# Shaping a minibinder for a purple acid phosphatase-like protein

A phenylalanine on one of the target's helices sits where a strand and a helix of the binder come together. The target is an iron/zinc purple acid phosphatase-like C-terminal domain-containing protein from Rotaria, possibly a single domain of it, and its partner is an 89-residue minibinder.

Target sequence: MYTSAFDSTRETRMRLMVQVYLEPLFYQYHVDLNLFAYRHSYERSCPMFQGKCIDDGITLVLIGMAGQSLDSDIYYPVVWSKYHDQQFGYTTIFANRTCLHFSYHHSRDDKIVDQFILQK

Starting binder: MVEPLFKLEPEPNDLAPLVLFIKDEKNFEKLKRVLKKLLKKLLGIDDDDDIVVAEKAFYDDDGDIFGLKIEVYKKKNGNYEVIDVDDVQ

Predicted starting complex, target first:
């Protein structure tokens, strides 16, 4: 959905399709967390809608780093991007009635390198 | 201590895995129906059998739904194929 890395024209078309058609729908139905996997890297956003951090926004996490390859693109500084990483990894999620705990691990050593909590 | 409800190992794909977390169970079912209708329109698919929405619900400790994993495929010649940006009408 969103990336702070340089991407191709094809990746831009996919991103715009998702932003125009899917993001408004997810926001309308109060989606709290959207996980997606197009790019081969990890990236987490602020709670966001239409490129802006807002309190009731959607936390977006790119989780394309578990496959057979990794992207090596250069990242640009943007205000909505809170963490990014280009290593093989996996995620674990814990949830109860009031909160969700999300952790990103490197596959090589299982170390947690990013984590956050969503209150609901 | 709560055990992990699932471990995500996504493959690169334009729309799958499309994983959405929604706390409100009413919104969960509504979003699923609206999302399928929208994807059929975007992909030019008329037959419900030609688009497959595989879903897995995740439940909290009280048995309420807290998240939905949606995987969307198109059916071509009896095979399931991932959806690509070039498939969008």
């Amino acid at each position: 959905m969103y990336t702070s890395a340089f991407d191709s024209t094809r990746e831009t078309r996919m991103r715009l399709m998702v932003q125009v058609y899917l993001e408004p729908l997810f926001y309308q139905y109060h989606v709290d967390l959207n996980l997606f996997a197009y790019r081969h890297s990890y990236e987490r956003s602020c709670p966001m809608f239409q490129g802006k951090c807002i309190d009731d926004g959607i936390t977006l996490v790119l989780i394309g780093m578990a496959g057979q390859s990794l992207d090596s693109d250069i990242y640009y500084p943007v205000v909505w991007s809170k963490y990014h990483d280009q290593q093989f990894g996996y995620t674990t999620i814990f949830a109860n009635r009031t909160c969700l705990h999300f952790s990103y691990h490197h596959s090589r050593d299982d170390k947690i390198v990013d984590q956050f909590i969503l209150q609901k | 201590m709560v055990e992990p409800l699932f471990k995500l190992e996504p493959e690169p794909n334009d729309l799958a895995p499309l994983v959405l977390f929604i706390k409100d169970e009413k919104n969960f079912e509504k979003l699923k129906r609206v999302l399928k209708k929208l994807l059929k329109k975007l992909l030019g698919i008329d037959d419900d059998d030609d688009i497959v929405v595989a879903e897995k619900a995740f439940y909290d400790d009280d048995g309420d739904i807290f998240g939905l994993k949606i995987e969307v495929y198109k059916k071509k010649n009896g095979n399931y194929e991932v959806i690509d940006v070039d498939d969008v009408q």

All structures and binding outcomes here are computed predictions, with no measurement behind them. Each step makes swaps in the incumbent, the best design so far. Swapped residues always belong to the binder, and the residues they touch to the target.

## Step 1

Problem. The binder takes valine in place of both Asp14 and Pro17, serine in place of Leu38 and leucine in place of Glu55. Loop residue Asp14 touches target Met14, Pro17 grazes Leu35 and Phe36, helical Leu38 meets Tyr21, and Glu55 has no steady partner. What happens?

Solution. Predicted binding is far weaker. The variant cannot be placed reliably on the target, so contacts cannot explain the loss.

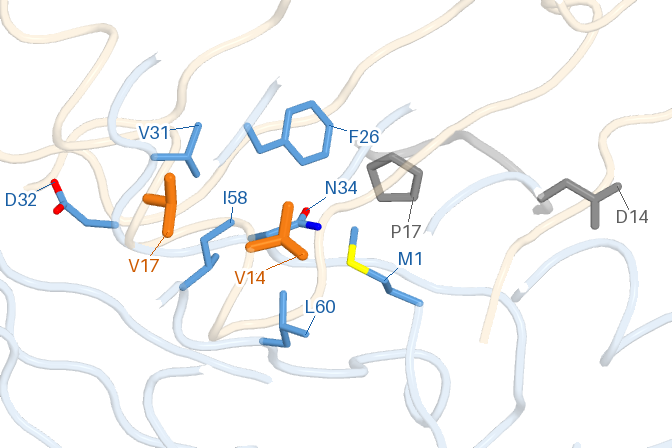
Valine in place of Asp14 and Pro17, overlaid on the earlier pose near target Phe26 and Asn34, with old side chains gray, new ones orange and target residues blue. Throughout, dashed lines are the polar contacts of just the one model drawn; the text goes by what most predictions agree on, which may be fewer bonds.

## Step 2

Problem. Arginine goes in place of Asp14, which touches target Met14, and methionine in place of strand residue Leu18, which skims Phe26 and Leu35. Help or harm?

Solution. Computed binding goes up, and this becomes the incumbent. Met18 settles against target Phe26, Arg14 only brushes the surface, and binder Pro10 gains target Tyr38 and Arg39. Flexible methionine may fit the aromatic ring better, though neither swap is tested alone.

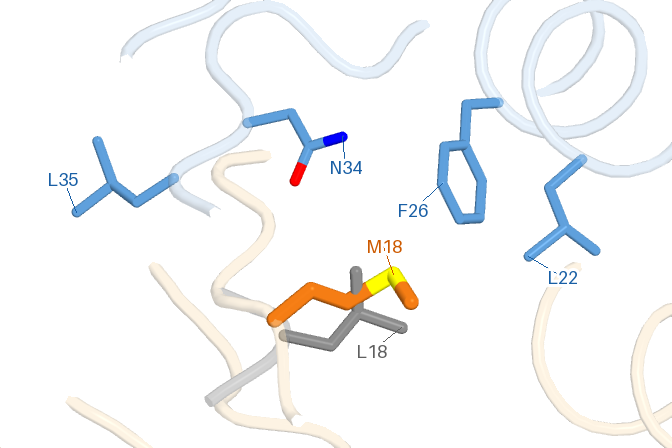
Methionine in place of Leu18, beside target Leu22, Phe26, Asn34 and Leu35.

## Step 3

Problem. Two loops change, with phenylalanine in place of Pro17 and asparagine in place of Asp64. The old residues graze target Phe36 and Arg97, respectively. How does the design fare?

Solution. It is expected to be a much weaker binder. Phe17 reaches target Phe26 and Phe36, but the binder shifts and its Pro10 leaves target Tyr38, Arg39 and His40. Rigid Pro17 may help shape its loop.

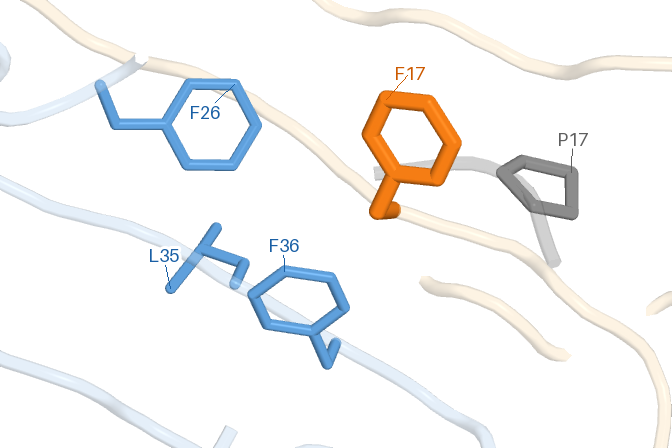
Phenylalanine in place of Pro17, with target Phe26, Leu35 and Phe36.

## Step 4

Problem. Consider serine in place of Val2, alanine in place of Asp64, asparagine in place of Asp84 and proline in place of Asp86. Val2 and Asp64 brush target Ile93 and Arg97, respectively. In the binder's tail, Asp84 forms a salt bridge with Arg10, and Asp86 with Arg10 and Arg13. What follows?

Solution. Computed binding goes down sharply. None of the new residues holds a steady contact. Losing the charges that complement the target's helical arginines is a likely contributor.

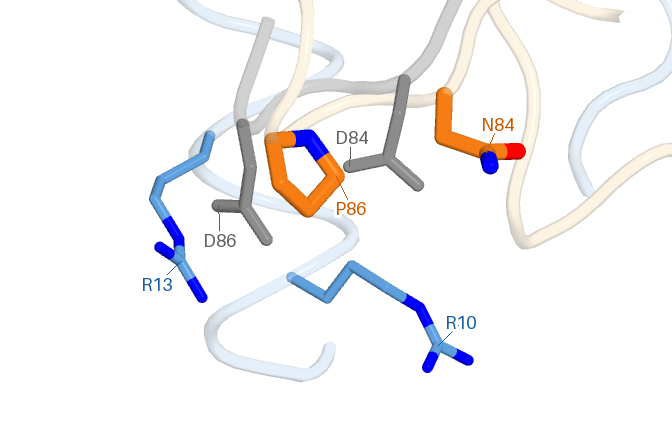
Proline in place of Asp86 and asparagine in place of Asp84, near target Arg10 and Arg13.

## Step 5

Problem. Glutamate goes in place of Leu5, a loop residue resting on target Tyr90, and phenylalanine in place of Pro17, which skims Phe36. Which way does the prediction move?

Solution. Predicted binding is weaker. Glu5 finds no steady partner, while Phe17 lies against target Leu22, Phe26 and Phe36. Binder Pro10 again loses target Tyr38 and Arg39, suggesting that the new packing disturbs the loop.

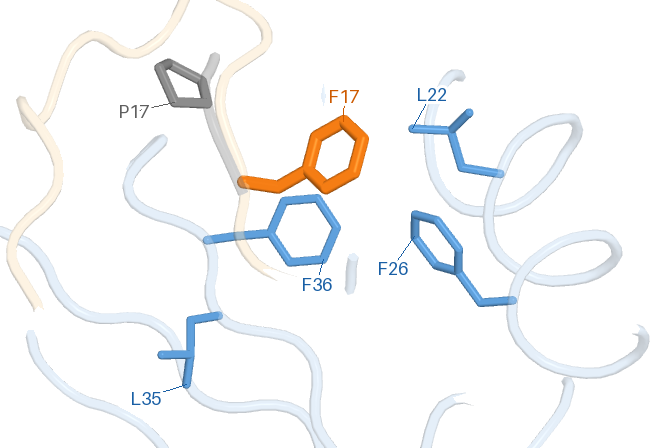
Phenylalanine in place of Pro17, among target Leu22, Phe26, Leu35 and Phe36.

## Step 6

Problem. Loop residue Asn13 leans on target Arg10, and Asp86 pairs with Arg10 and Arg13. What comes of phenylalanine in place of Asn13 and isoleucine in place of Asp86?

Solution. The pair is expected to hurt badly. The binder shifts, Phe13 has no lasting contact, and Ile86 meets target Val18. That hydrophobic contact probably cannot repay the lost salt bridges.

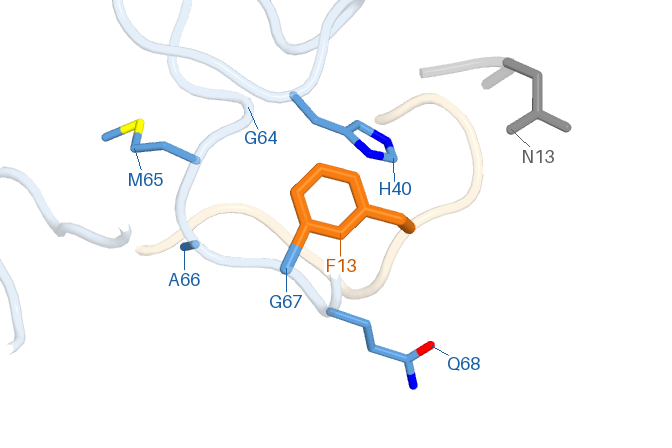
Phenylalanine in place of Asn13, with the old binder overlaid on the new pose near target His40, Met65 and Gln68.

## Step 7

Problem. This step puts tryptophan in place of Val2, histidine in place of Lys7, leucine in place of Pro17 and phenylalanine in place of Val85. Val2 lightly touches target Ile93, Lys7 skims Ala66 and Gly67, and Pro17 grazes Phe36, while Val85 rests on Arg13 and Met14. What is the effect?

Solution. Predicted binding is much weaker. Trp2 finds target Phe94, Phe85 trades Arg13 for Met17, and His7 and Leu17 make only glancing contact. Binder Pro10 loses target Tyr38 and Arg39, so the loop may again be at fault.

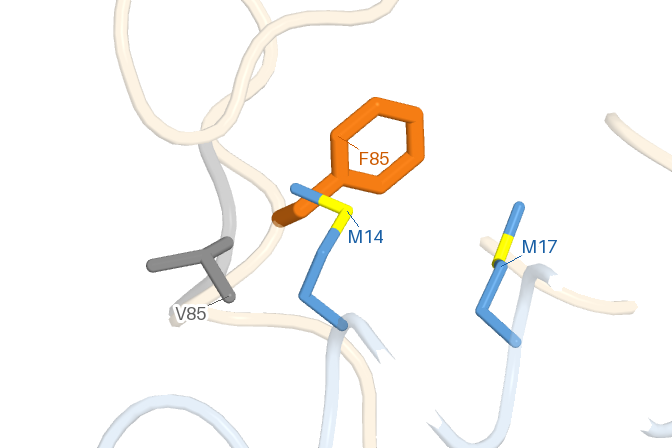
Phenylalanine in place of Val85, with the old binder overlaid on the new pose beside target Met14 and Met17.

## Step 8

Problem. On the binder's second strand, Leu20 contacts target Phe26, Val31 and Asn34, and Ile22 contacts Val31. What does methionine in place of each do?

Solution. Computed binding goes down. The hydrophobic partners remain, but Met20 loses target Asn34. Branched, less flexible side chains may hold this stretch more firmly.

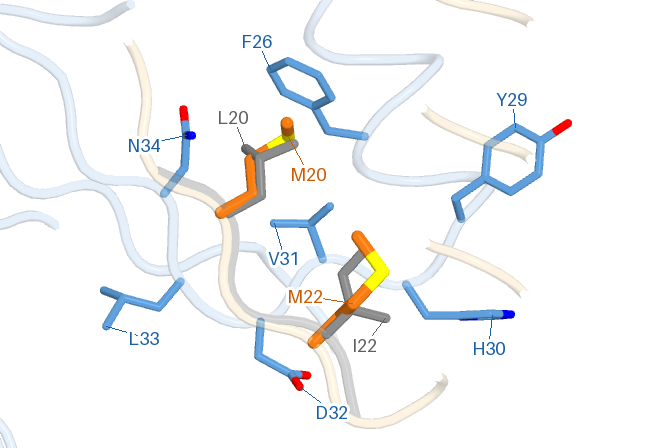
Methionine in place of Leu20 and Ile22, near target Phe26, Val31 and Asn34.

## Step 9

Problem. Glutamine goes in place of Glu11, a loop residue brushing target Ala37 and Tyr38, and leucine in place of Val19, which lies against Leu35 and hydrogen-bonds to its backbone. Does the prediction change?

Solution. The swaps are expected to hurt. Leu19 keeps valine's contacts and Gln11 adds a backbone hydrogen bond to target Ala37, so the contacts do not explain the result. Valine's greater preference for strands might matter.

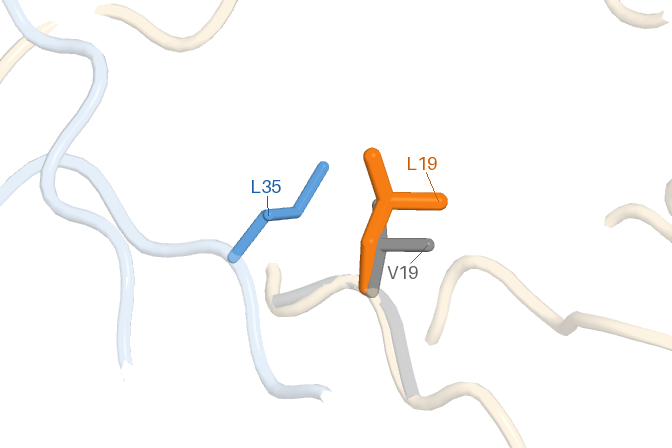
Leucine in place of Val19, beside target Leu35.

## Step 10

Problem. Take valine in place of Arg14, which grazes target Met14 and Tyr38, and lysine in place of Phe21. This strand residue pairs its backbone with target Asp32 and Leu33 and nestles against Leu33, Leu35, Ile93 and Leu100. What results?

Solution. The variant is expected to be a weaker binder. Val14 meets target Met14. Lys21 keeps the backbone pairing and adds a salt bridge to Asp32, but loses Leu35 and Ile93. A charge pair seems a poor trade for covering this hydrophobic patch.

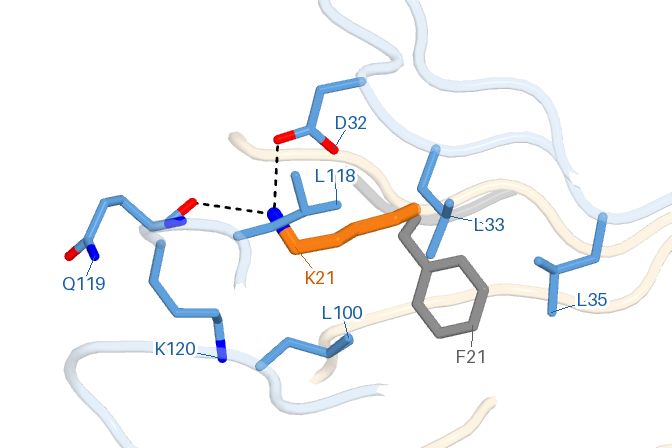
Lysine in place of Phe21, with target Asp32, Leu33, Leu35 and Leu100.

## Step 11

Problem. Loop residue Asp62 forms a salt bridge with target Arg97 and hydrogen-bonds to its backbone, while Asp84 pairs with Arg10. How do glutamate in place of Asp62 and tyrosine in place of Asp84 fare?

Solution. Computed binding goes far down. The binder shifts, Glu62 keeps the salt bridge without the backbone bond, and Tyr84 merely brushes target Met14. Removing an acid from the tail is again a plausible cause.

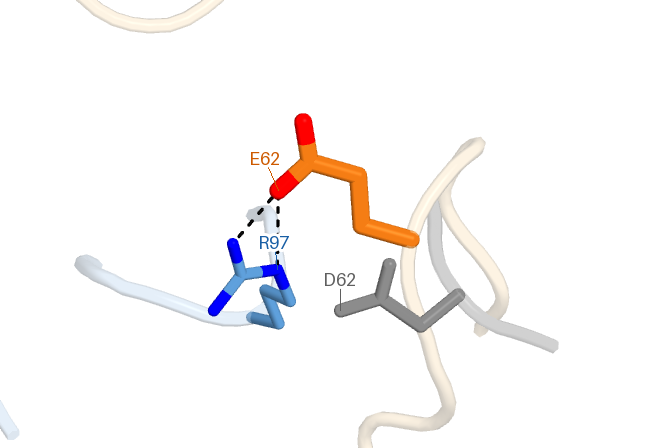
Glutamate in place of Asp62, with the old binder overlaid on the new pose beside target Arg97.

## Step 12

Problem. The binder takes leucine in place of Pro4, glutamate in place of Leu5, phenylalanine in place of Leu8 and isoleucine in place of Leu42. Strand residue Pro4 touches target Ile93, Leu5 touches Tyr90, loop residue Leu8 meets Phe36, Ala37 and Ile63, and helical Leu42 meets Tyr21. What happens?

Solution. Predicted binding is stronger, and all four swaps enter the incumbent. Leu4 makes a backbone hydrogen bond with target Ile93, and binder Met1 gains target Ala95, Asn96 and Cys99. Phe8 and Ile42 keep the same partners, while Glu5 hardly engages. Leucine has the backbone NH that proline lacks, which may improve strand pairing, but no swap earns sole credit.

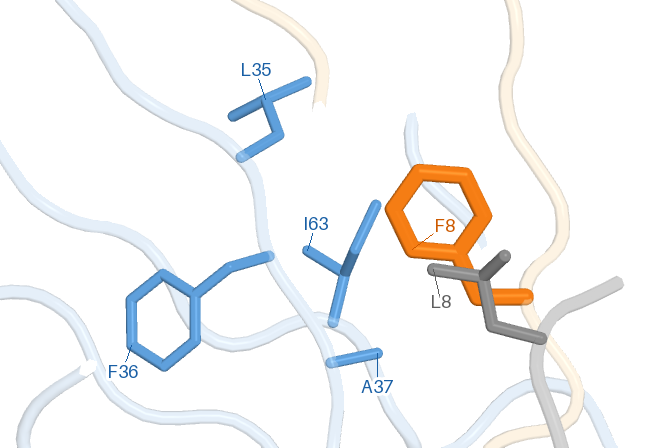
Phenylalanine in place of Leu8, among target Leu35, Phe36, Ala37 and Ile63.

## Step 13

Problem. Within one loop, Pro12 rests on target Glu11 and Pro17 skims Leu35. What follows from lysine in place of Pro12 and phenylalanine in place of Pro17?

Solution. Computed binding goes down. Lys12 has no steady partner. Phe17 reaches target Phe26 and Phe36, while binder Met18 loses target Leu22 and Phe26, so the neighbours may be competing for one surface.

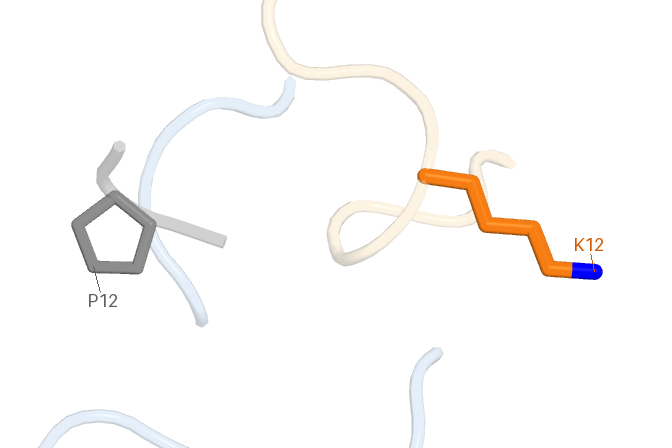
Lysine in place of Pro12, with the old binder overlaid on the new pose and no target residue near enough to draw.

## Step 14

Problem. Consider isoleucine in place of Met1, tryptophan in place of both Lys7 and Leu38, and glutamine in place of Ile42. Met1 spans target Phe94, Ala95, Asn96, Cys99 and His101, Lys7 touches Ala66, and both helix residues meet Tyr21. Help or harm?

Solution. This is expected to be a far weaker binder. Ile1 keeps only target Phe94, and Trp7 and Gln42 make slight contact, although Trp38 adds Leu22. Poorer packing at the N-terminus and along the helix may both contribute.

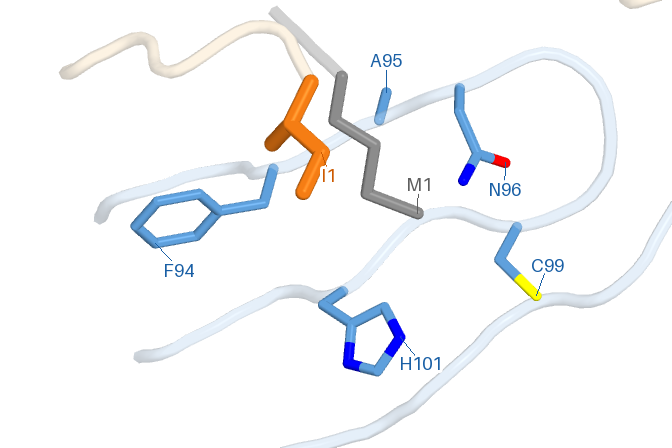
Isoleucine in place of Met1, near target Phe94, Ala95, Asn96, Cys99 and His101.

## Step 15

Problem. This step puts isoleucine in place of Glu9, lysine in place of Arg14, arginine in place of Met18 and alanine in place of Lys30. Loop residue Glu9 touches target Gly67, Arg14 grazes Met14, Met18 lies on Leu22 and Phe26, and helical Lys30 meets Tyr29. What is the effect?

Solution. Predicted binding is about the same, and the incumbent stays. Arg18 lies against target Phe26 and Phe36 and hydrogen-bonds to Asn34, its long chain perhaps standing in for methionine. Ala30 still reaches Tyr29, while Ile9 and Lys14 only skim the target.

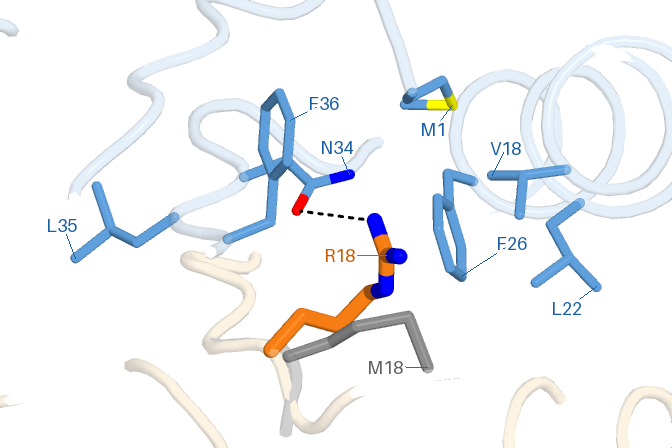
Arginine in place of Met18, with target Leu22, Phe26, Asn34 and Phe36.

## Step 16

Problem. Phe21 sits against target Leu33, Leu35 and Leu100, and Asp64 now forms a salt bridge with Arg97. What comes of tryptophan in place of Phe21 and asparagine in place of Asp64?

Solution. Computed binding is essentially unchanged, so neither swap is kept. Trp21 preserves the backbone pairing and spreads to target Cys99 and Leu118, among others, but leaves Leu35. Asn64 touches Arg97 without a salt bridge. The swaps may each be harmless, or they may cancel.

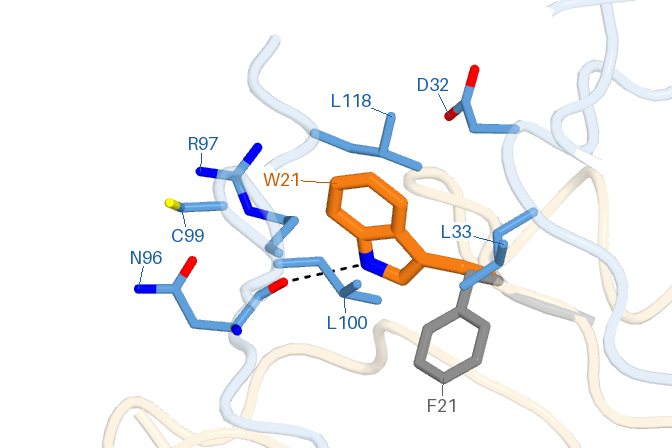
Tryptophan in place of Phe21, among target Asp32, Leu33, Arg97, Leu100 and Leu118.

## Step 17

Problem. Isoleucine goes in place of Glu3, a strand residue on target Phe94, and aspartate in place of Lys23, a loop residue against Arg97 and Lys120. How does the design fare?

Solution. The pair is expected to hurt greatly. Ile3 keeps target Phe94. Asp23 forms salt bridges with Arg97 and Lys120 but sits close to Asp32, and binder Asp64 loses its own bridge to target Arg97. Repulsion between acids and competition for the arginine probably outweigh the gains.

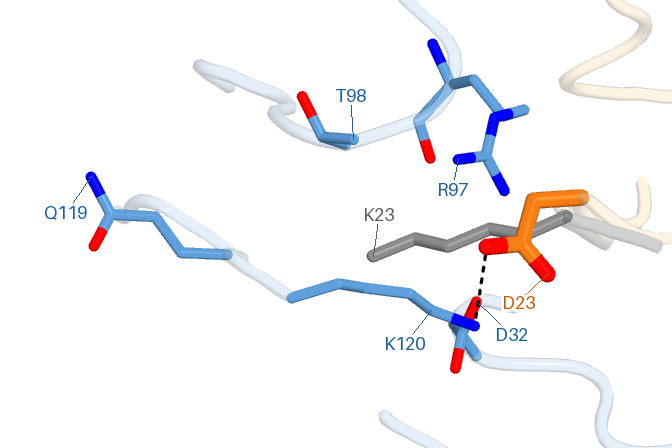
Aspartate in place of Lys23, near target Asp32, Arg97 and Lys120.

## What this target wants

The best design is the incumbent from step 12, with far stronger predicted binding than the start. It carries Arg14 and Met18 from step 2, plus Leu4, Glu5, Phe8 and Ile42.

Final binder: MVELEFKFEPEPNRLAPMVLFIKDEKNFEKLKRVLKKLLKKILGIDDDDDIVVAEKAFYDDDGDIFGLKIEVYKKKNGNYEVIDVDDVQ

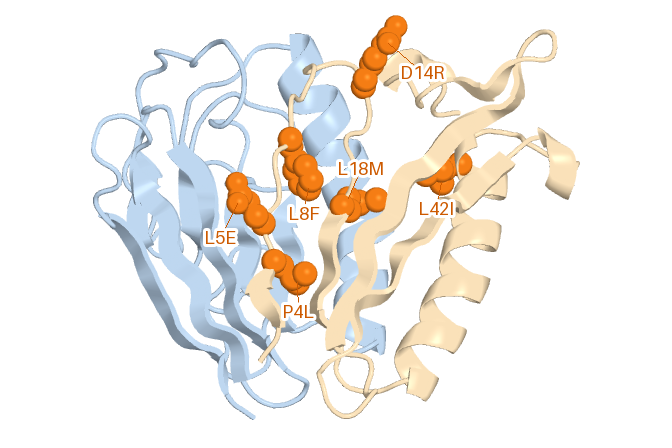
The final complex, with the target pale blue, the binder pale orange and side chains that differ from the start as orange spheres.

The predictions favor backbone pairing with the target's strands: binder Val2 and Leu4 with target Ala95 and Ile93, and binder Val19 and Phe21 with the target stretch from Asp32 to Leu35. Because swaps always come in groups, side-chain preferences are inferences. On the binder, they point to methionine at 1, a large hydrophobic residue at 8, a long flexible chain at 18, the original branched residues at 19, 20 and 22, and an aromatic ring at 21.

Around these strands, the favored designs cover target Tyr21, Leu25 and Tyr29 with a hydrophobic helix face, formed by binder positions 31, 34, 35, 38 and 42. They also keep aspartates at 84 and 86 opposite target Arg10 and Arg13.

The predictions argue against removing those acids, placing an acid at binder position 23 beside target Asp32, or replacing binder Pro17, since every variant without it fares worse. A new contact is not enough on its own, and should be weighed against what the rest of the binder gives up.